An exposed β-strand edge poses a twofold chemical problem: a binder must satisfy its backbone hydrogen bonds while fitting the greasy and charged side chains around it. Here that edge belonged to a Bacteroides DNA mismatch repair protein MutS-like N-terminal domain-containing protein, and the binder was a 94-residue minibinder. All structures and effects on binding below were a model's plausible estimates, not measurements.

Target sequence: MIELFDNLKNIYPDKIILLRIDNYYELYREDAKRASGVLHINALTRIVNDEDISVIRFHMQDLSRNLEKLVRGGLKVAIYDDKL

Starting binder: MKKIYIVYVEKLDDDESIEEFLKEALKEKYAYFIVLFDKDDIKKVLKLFKRIKEYLEEKIGKDNVNVELKEGEDDDDDPPYYALIVIKKDDDEE

Predicted starting complex, target first:
Amino acid sequence: MIELFDNLKNIYPDKIILLRIDNYYELYREDAKRASGVLHINALTRIVNDEDISVIRFHMQDLSRNLEKLVRGGLKVAIYDDKL
Amino acid sequence: MKKIYIVYVEKLDDDESIEEFLKEALKEKYAYFIVLFDKDDIKKVLKLFKRIKEYLEEKIGKDNVNVELKEGEDDDDDPPYYALIVIKKDDDEE
Repeated sequence: MIELFDNLKNIYPDKIILLRIDNYYELYREDAKRASGVLHINALTRIVNDEDISVIRFHMQDLSRNLEKLVRGGLKVAIYDDKL
Repeated sequence: MKKIYIVYVEKLDDDESIEEFLKEALKEKYAYFIVLFDKDDIKKVLKLFKRIKEYLEEKIGKDNVNVELKEGEDDDDDPPYYALIVIKKDDDEE
């Protein structure tokens, strides 16, 4: 999952990446830190391959609400999903 | 199969801006549009929304586009309404 995120950041370096994981959207690394300030959601630390990674997650039902906040906050966004 | 949706922000307030938006939206295969209405008149907003919804559903197909009107949560924001438009032109379903 983090490898996919890193590949997407290489393709879209200017965008916040939302990854769909089950019923949640997750943001990682610097995206999580930037979104934390806009959404007022605390970032958590997850250990992946011996690396501490900042993570934010929110339930899919909150997608439109959180997207509105992100774009009004001036952030550019891309969504990796199959159920929109 | 998961896809990438680029999130676009559009501001629409007249027939010309609507026509340009519709042309661009028809080109997209996977896209998420947040359409901000630059009007205080709710009757005009509803008319614009209905026009956009009917046109996109006719041209793209109801199975390939979802169009919803939303009210902003922050009363200090202007305009107070926006449209969420998801375009997903899949040939196959899982």

Initially, binder K3, Y5 and V7 formed backbone hydrogen bonds with target D81, I79 and V77. Binder Y32 and I34 lay against target L67, on a helix that also displayed E68 and R72. Each round mutated the current lead, beginning with this design.

The first round changed V to A at position 7 and K to P at position 88, and computed binding went down. Binder A7 kept the backbone bond to target V77 and touched L67, but lost I79. Position 88 made no steady contact before or after, though proline, lacking a backbone NH, may have disturbed its strand. Either mutation could have been responsible.

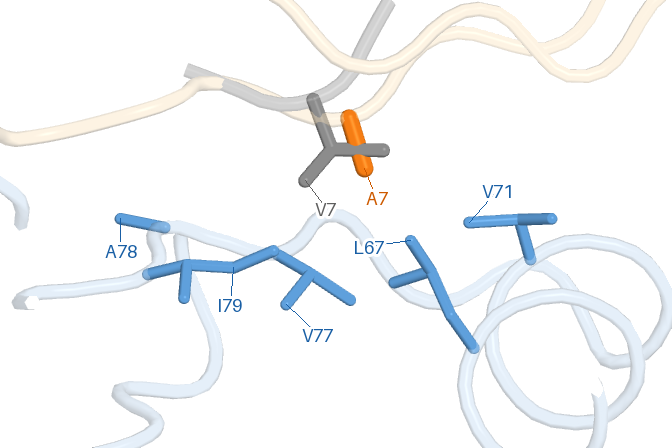
V to A at position 7 near target L67, V77 and I79, with the old side chain gray, the new one orange and target residues blue. Here and below, any dashes link polar atoms that lie close in one sampled model; the text follows the consensus of the predictions, so the two can differ.

K to D at position 2, with Y to L at position 5, was inferior by the score. Binder L5 preserved tyrosine's contacts with target I79 and L84. Binder D2, however, gave up lysine's hydrogen bond to the target R20 backbone and its packing against Y80, D81 and D82. Repulsion from those aspartates was a plausible cause.

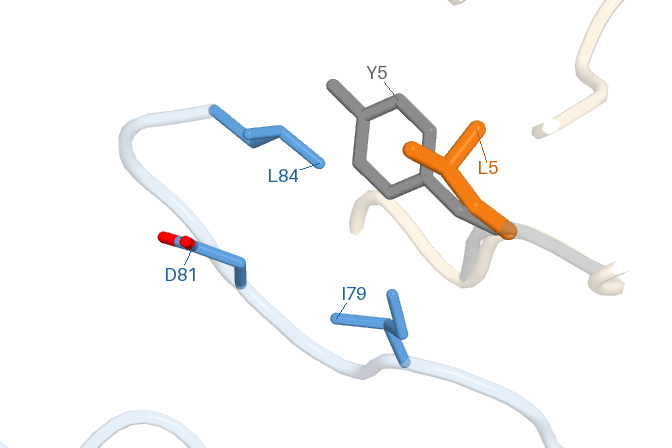
Y to L at position 5, beside target I79, D81 and L84.

Changing V to L at position 9 and L to E at position 36 was predicted to be advantageous. Binder L9 still rested on target V71, while E36 replaced simple packing against target R72 with a salt bridge. Charge pairing offered the likelier explanation, although neither mutation was tested alone. This design became the current lead.

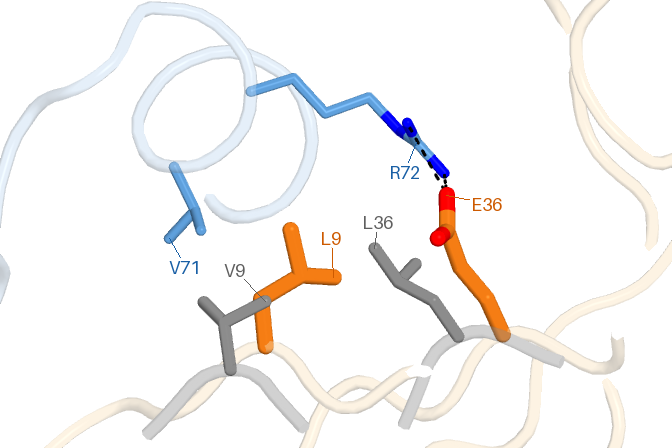
L to E at position 36 and V to L at position 9, with target V71 and R72.

With P to Y at position 80 and Y to W at position 82, computed binding went up. The proline had made no steady contact, whereas binder Y80 hydrogen-bonded to target E68 and R72 and packed against R72. Binder W82 covered target S64 and E68, where tyrosine had only grazed E68. These gains apparently outweighed a lost salt bridge between binder E73 and target R65, and both mutations were kept.

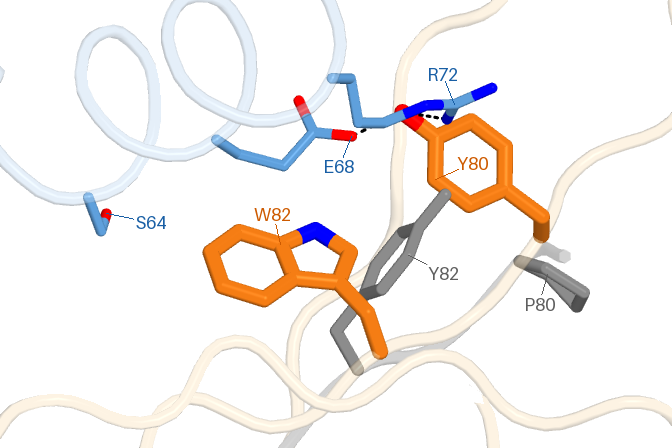
Y to W at position 82 and P to Y at position 80, with target S64, E68 and R72.

The next round, N to T at position 66 and K to D at position 70, was predicted to be damaging. Binder T66 lost asparagine's contact with target L84. Binder D70 only brushed target S64 and R65, gaining no salt bridge in return.

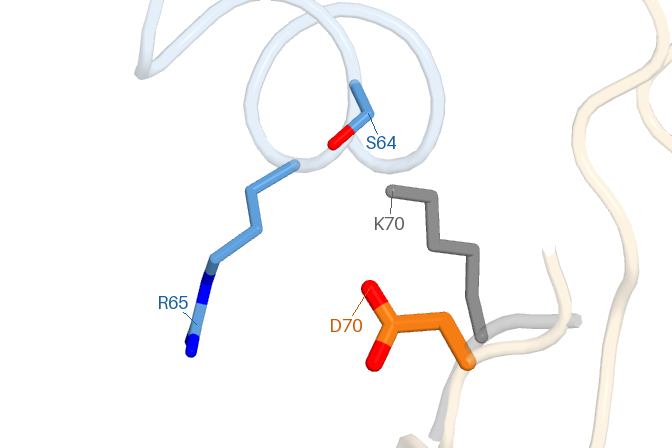
K to D at position 70, near target S64 and R65.

Y to V at position 32, together with V to L at position 65, left computed binding about level. Binder Y32 had packed against target L63, L67 and I79; valine barely reached the latter two and L84. Binder position 65 lost only a faint touch on target L84. The contacts did not explain why removing the ring cost so little, and the current lead stood.

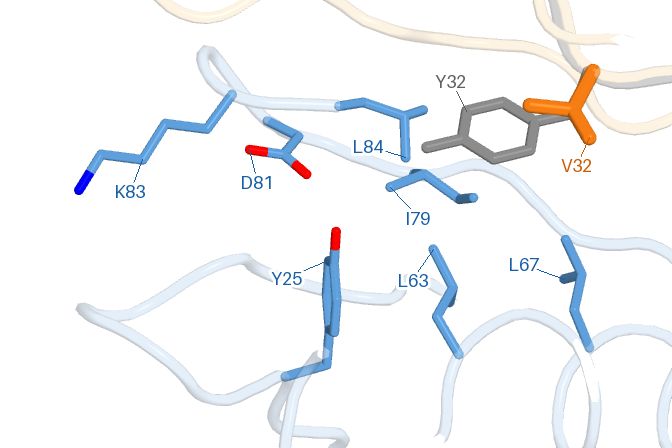
Y to V at position 32, with target L63, L67, I79 and L84.

A single mutation, K to N at position 3, was superior by the score. Binder N3 retained the backbone bond to target D81 and added packing against Y80, D81 and D82. Binder M1 now reached target L8, while binder K2 lost its contacts with target R20, Y80 and D81. The compact amide seemed to reseat the binder's N-terminus, and it joined the current lead.

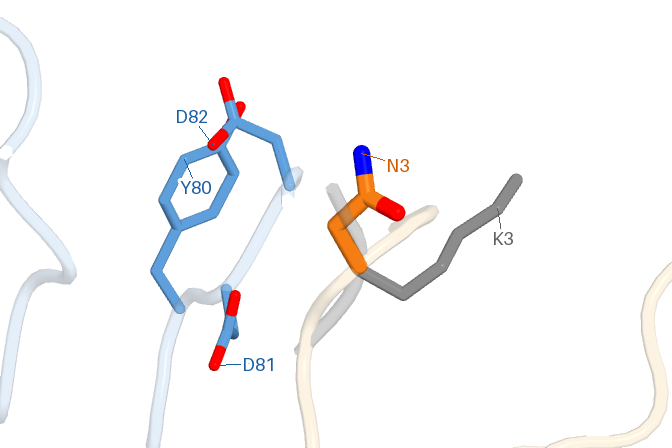
K to N at position 3, beside target Y80, D81 and D82.

When N was changed to H at position 3, computed binding fell. The backbone bond to target D81 survived, but the added packing disappeared, binder M1 left target L8, and binder K2 regained its earlier contacts. Histidine thus resembled lysine, suggesting that both fitted this spot less well than the smaller asparagine.

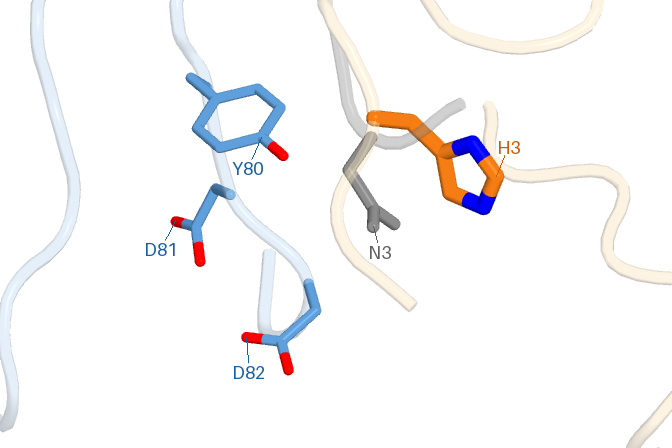
N to H at position 3, beside target Y80, D81 and D82.

M to E at position 1 and I to L at position 4 gave a design inferior by the score. Both binder positions lost target L8: E1 hovered near the like-charged target D81 and D82, while L4 kept Y12 and Y80 and added A78. Binder N3 also lost its packing, so the cost may have been spread across the N-terminus.

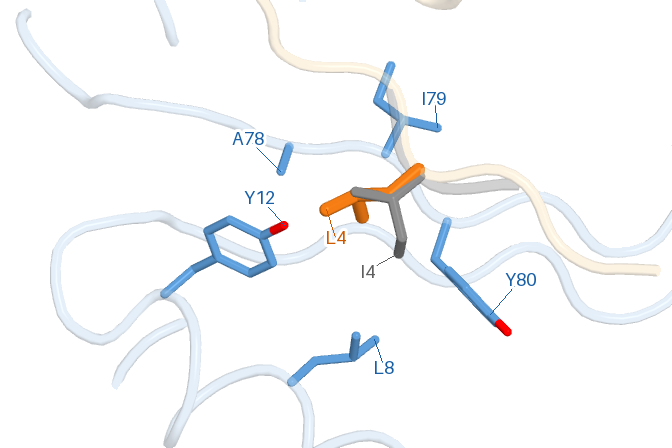
I to L at position 4, among target L8, Y12, A78 and Y80.

Reverting W to Y at position 82 was predicted to be damaging. Binder Y82 gained a hydrogen bond to target E68 but no longer covered S64, and binder Y80 stopped packing against target R72. This isolated change showed that the model preferred tryptophan here, presumably for its broader ring.

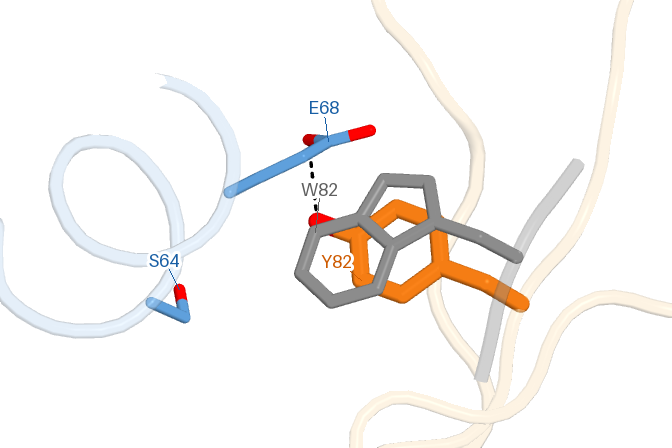
W to Y at position 82, with target S64 and E68.

The pairing of I to V at position 34 and L to W at position 48 was predicted to be tolerated. Binder V34 held on to target L67 and added V71, so a smaller hydrophobic group apparently sufficed. Binder position 48 had no steady target contact in either form. Neither mutation was carried forward.

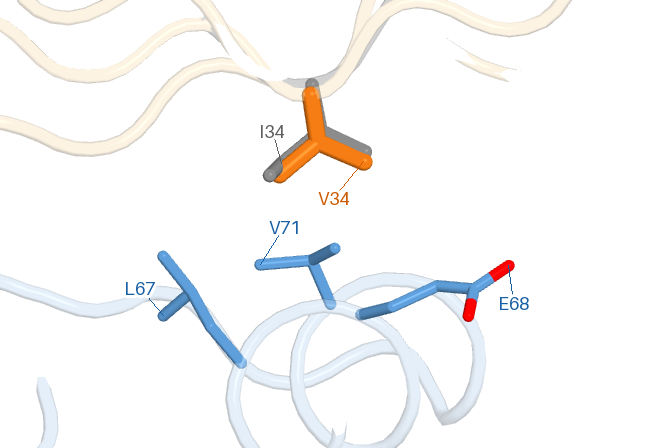
I to V at position 34, near target L67 and V71.

Computed binding hardly moved with M to N at position 1 and Y to F at position 5. Binder N1 traded packing on target L8 for a hydrogen bond to Y12. Binder F5 kept tyrosine's contacts with target I79, D81 and L84, suggesting that the hydroxyl was dispensable. The current lead stayed.

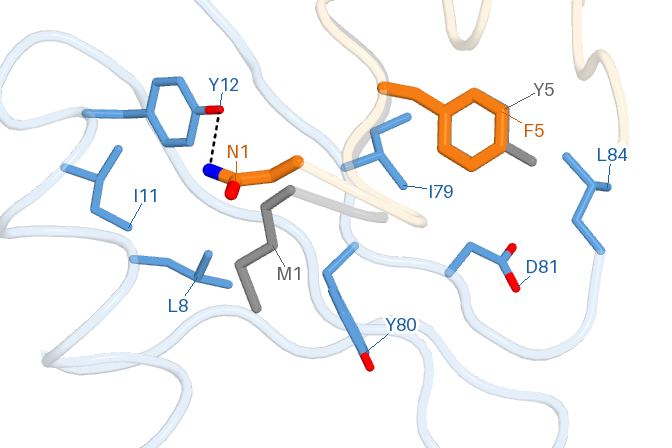
Y to F at position 5 and M to N at position 1, with target L8, Y12, I79, D81 and L84.

After I to T at position 34 and K to D at position 88, computed binding went down sharply. Binder T34 lost target L67 and only skimmed V71. Because similarly sized valine had been tolerated, polarity was one suspect. But binder D88 also lost the packing and hydrogen bond that lysine by then made with target L84 and its backbone, so the blame could not be assigned.

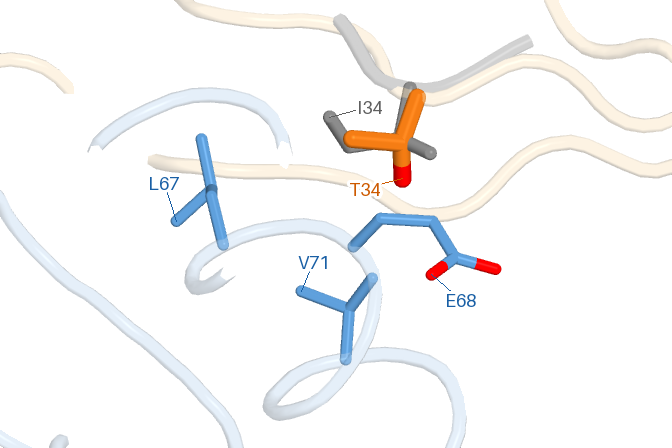
I to T at position 34, near target L67 and V71.

Combining N to H at position 3 with V to A at position 7 was inferior by the score. Binder H3 again lost the packing against target Y80, D81 and D82, and binder A7 again lost target I79. Since histidine alone had been unfavorable, alanine's own effect remained uncertain.

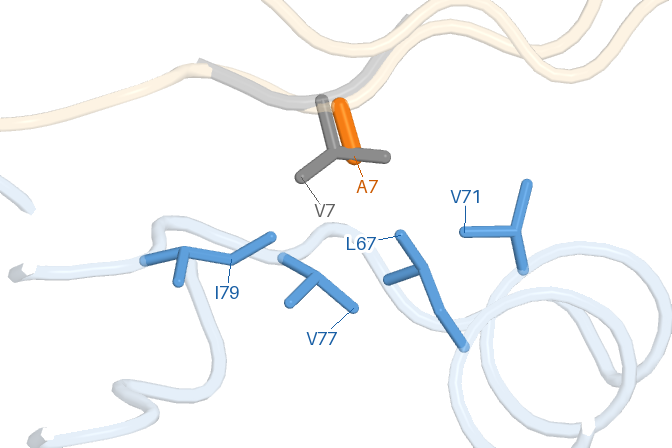
V to A at position 7, with target L67, V77 and I79.

K to E at position 50 was about even by the score and was not kept. Neither side chain on this binder helix touched the target steadily, which probably explained why reversing the charge mattered little.

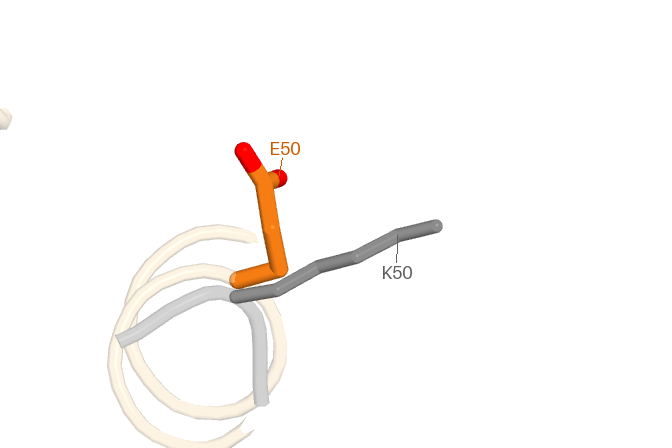
K to E at position 50, with no target residue close enough to be drawn.

E to D at position 36, with K to R at position 70, was predicted to be tolerated. Binder D36 preserved the salt bridge to target R72, and binder R70 turned a faint contact with target S64 into a hydrogen bond. Binder W82 gained a hydrogen bond to target E68, but binder Y80 lost its packing on target R72. The exchanges may have cancelled, and the current lead was unchanged.

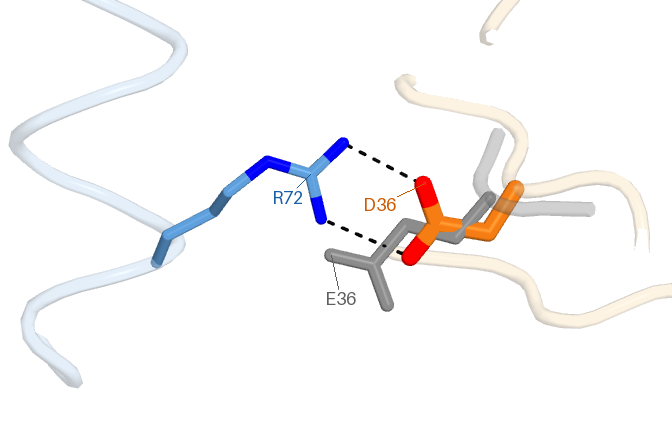
E to D at position 36, with target R72.

The best design overall therefore carried the new residues N3, L9, E36, Y80 and W82. It was far superior to the start by the score, with a confidently predicted interface.

Final binder: MKNIYIVYLEKLDDDESIEEFLKEALKEKYAYFIVEFDKDDIKKVLKLFKRIKEYLEEKIGKDNVNVELKEGEDDDDDPYYWALIVIKKDDDEE

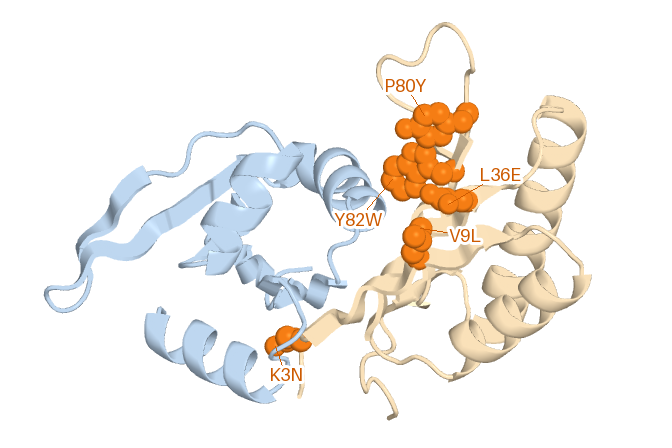
The whole final complex, with the target pale blue, the binder pale orange and side chains that differ from the start shown as orange spheres.

The predictions favored a binder whose positions 3, 5 and 7 paired with the backbone of target D81, I79 and V77. The clearest side-chain preferences were compact asparagine at binder position 3 and broad tryptophan at position 82, over target S64 and E68.

Support from paired mutations was less certain. It pointed to an acid at binder position 36 facing target R72, tyrosine at position 80 reaching target E68 and R72, and lysine at position 88 beside target L84. It also favored nonpolar side chains at binder positions 4, 7, 9 and 34, against target L8, Y12, L67, V71 and I79, with either tyrosine or phenylalanine at position 5.

The predictions argued against lysine or histidine at binder position 3 and tyrosine at position 82. More tentatively, they warned against acids at binder positions 1 and 2 near the target's aspartates, a polar group at position 34, and proline or aspartate at position 88.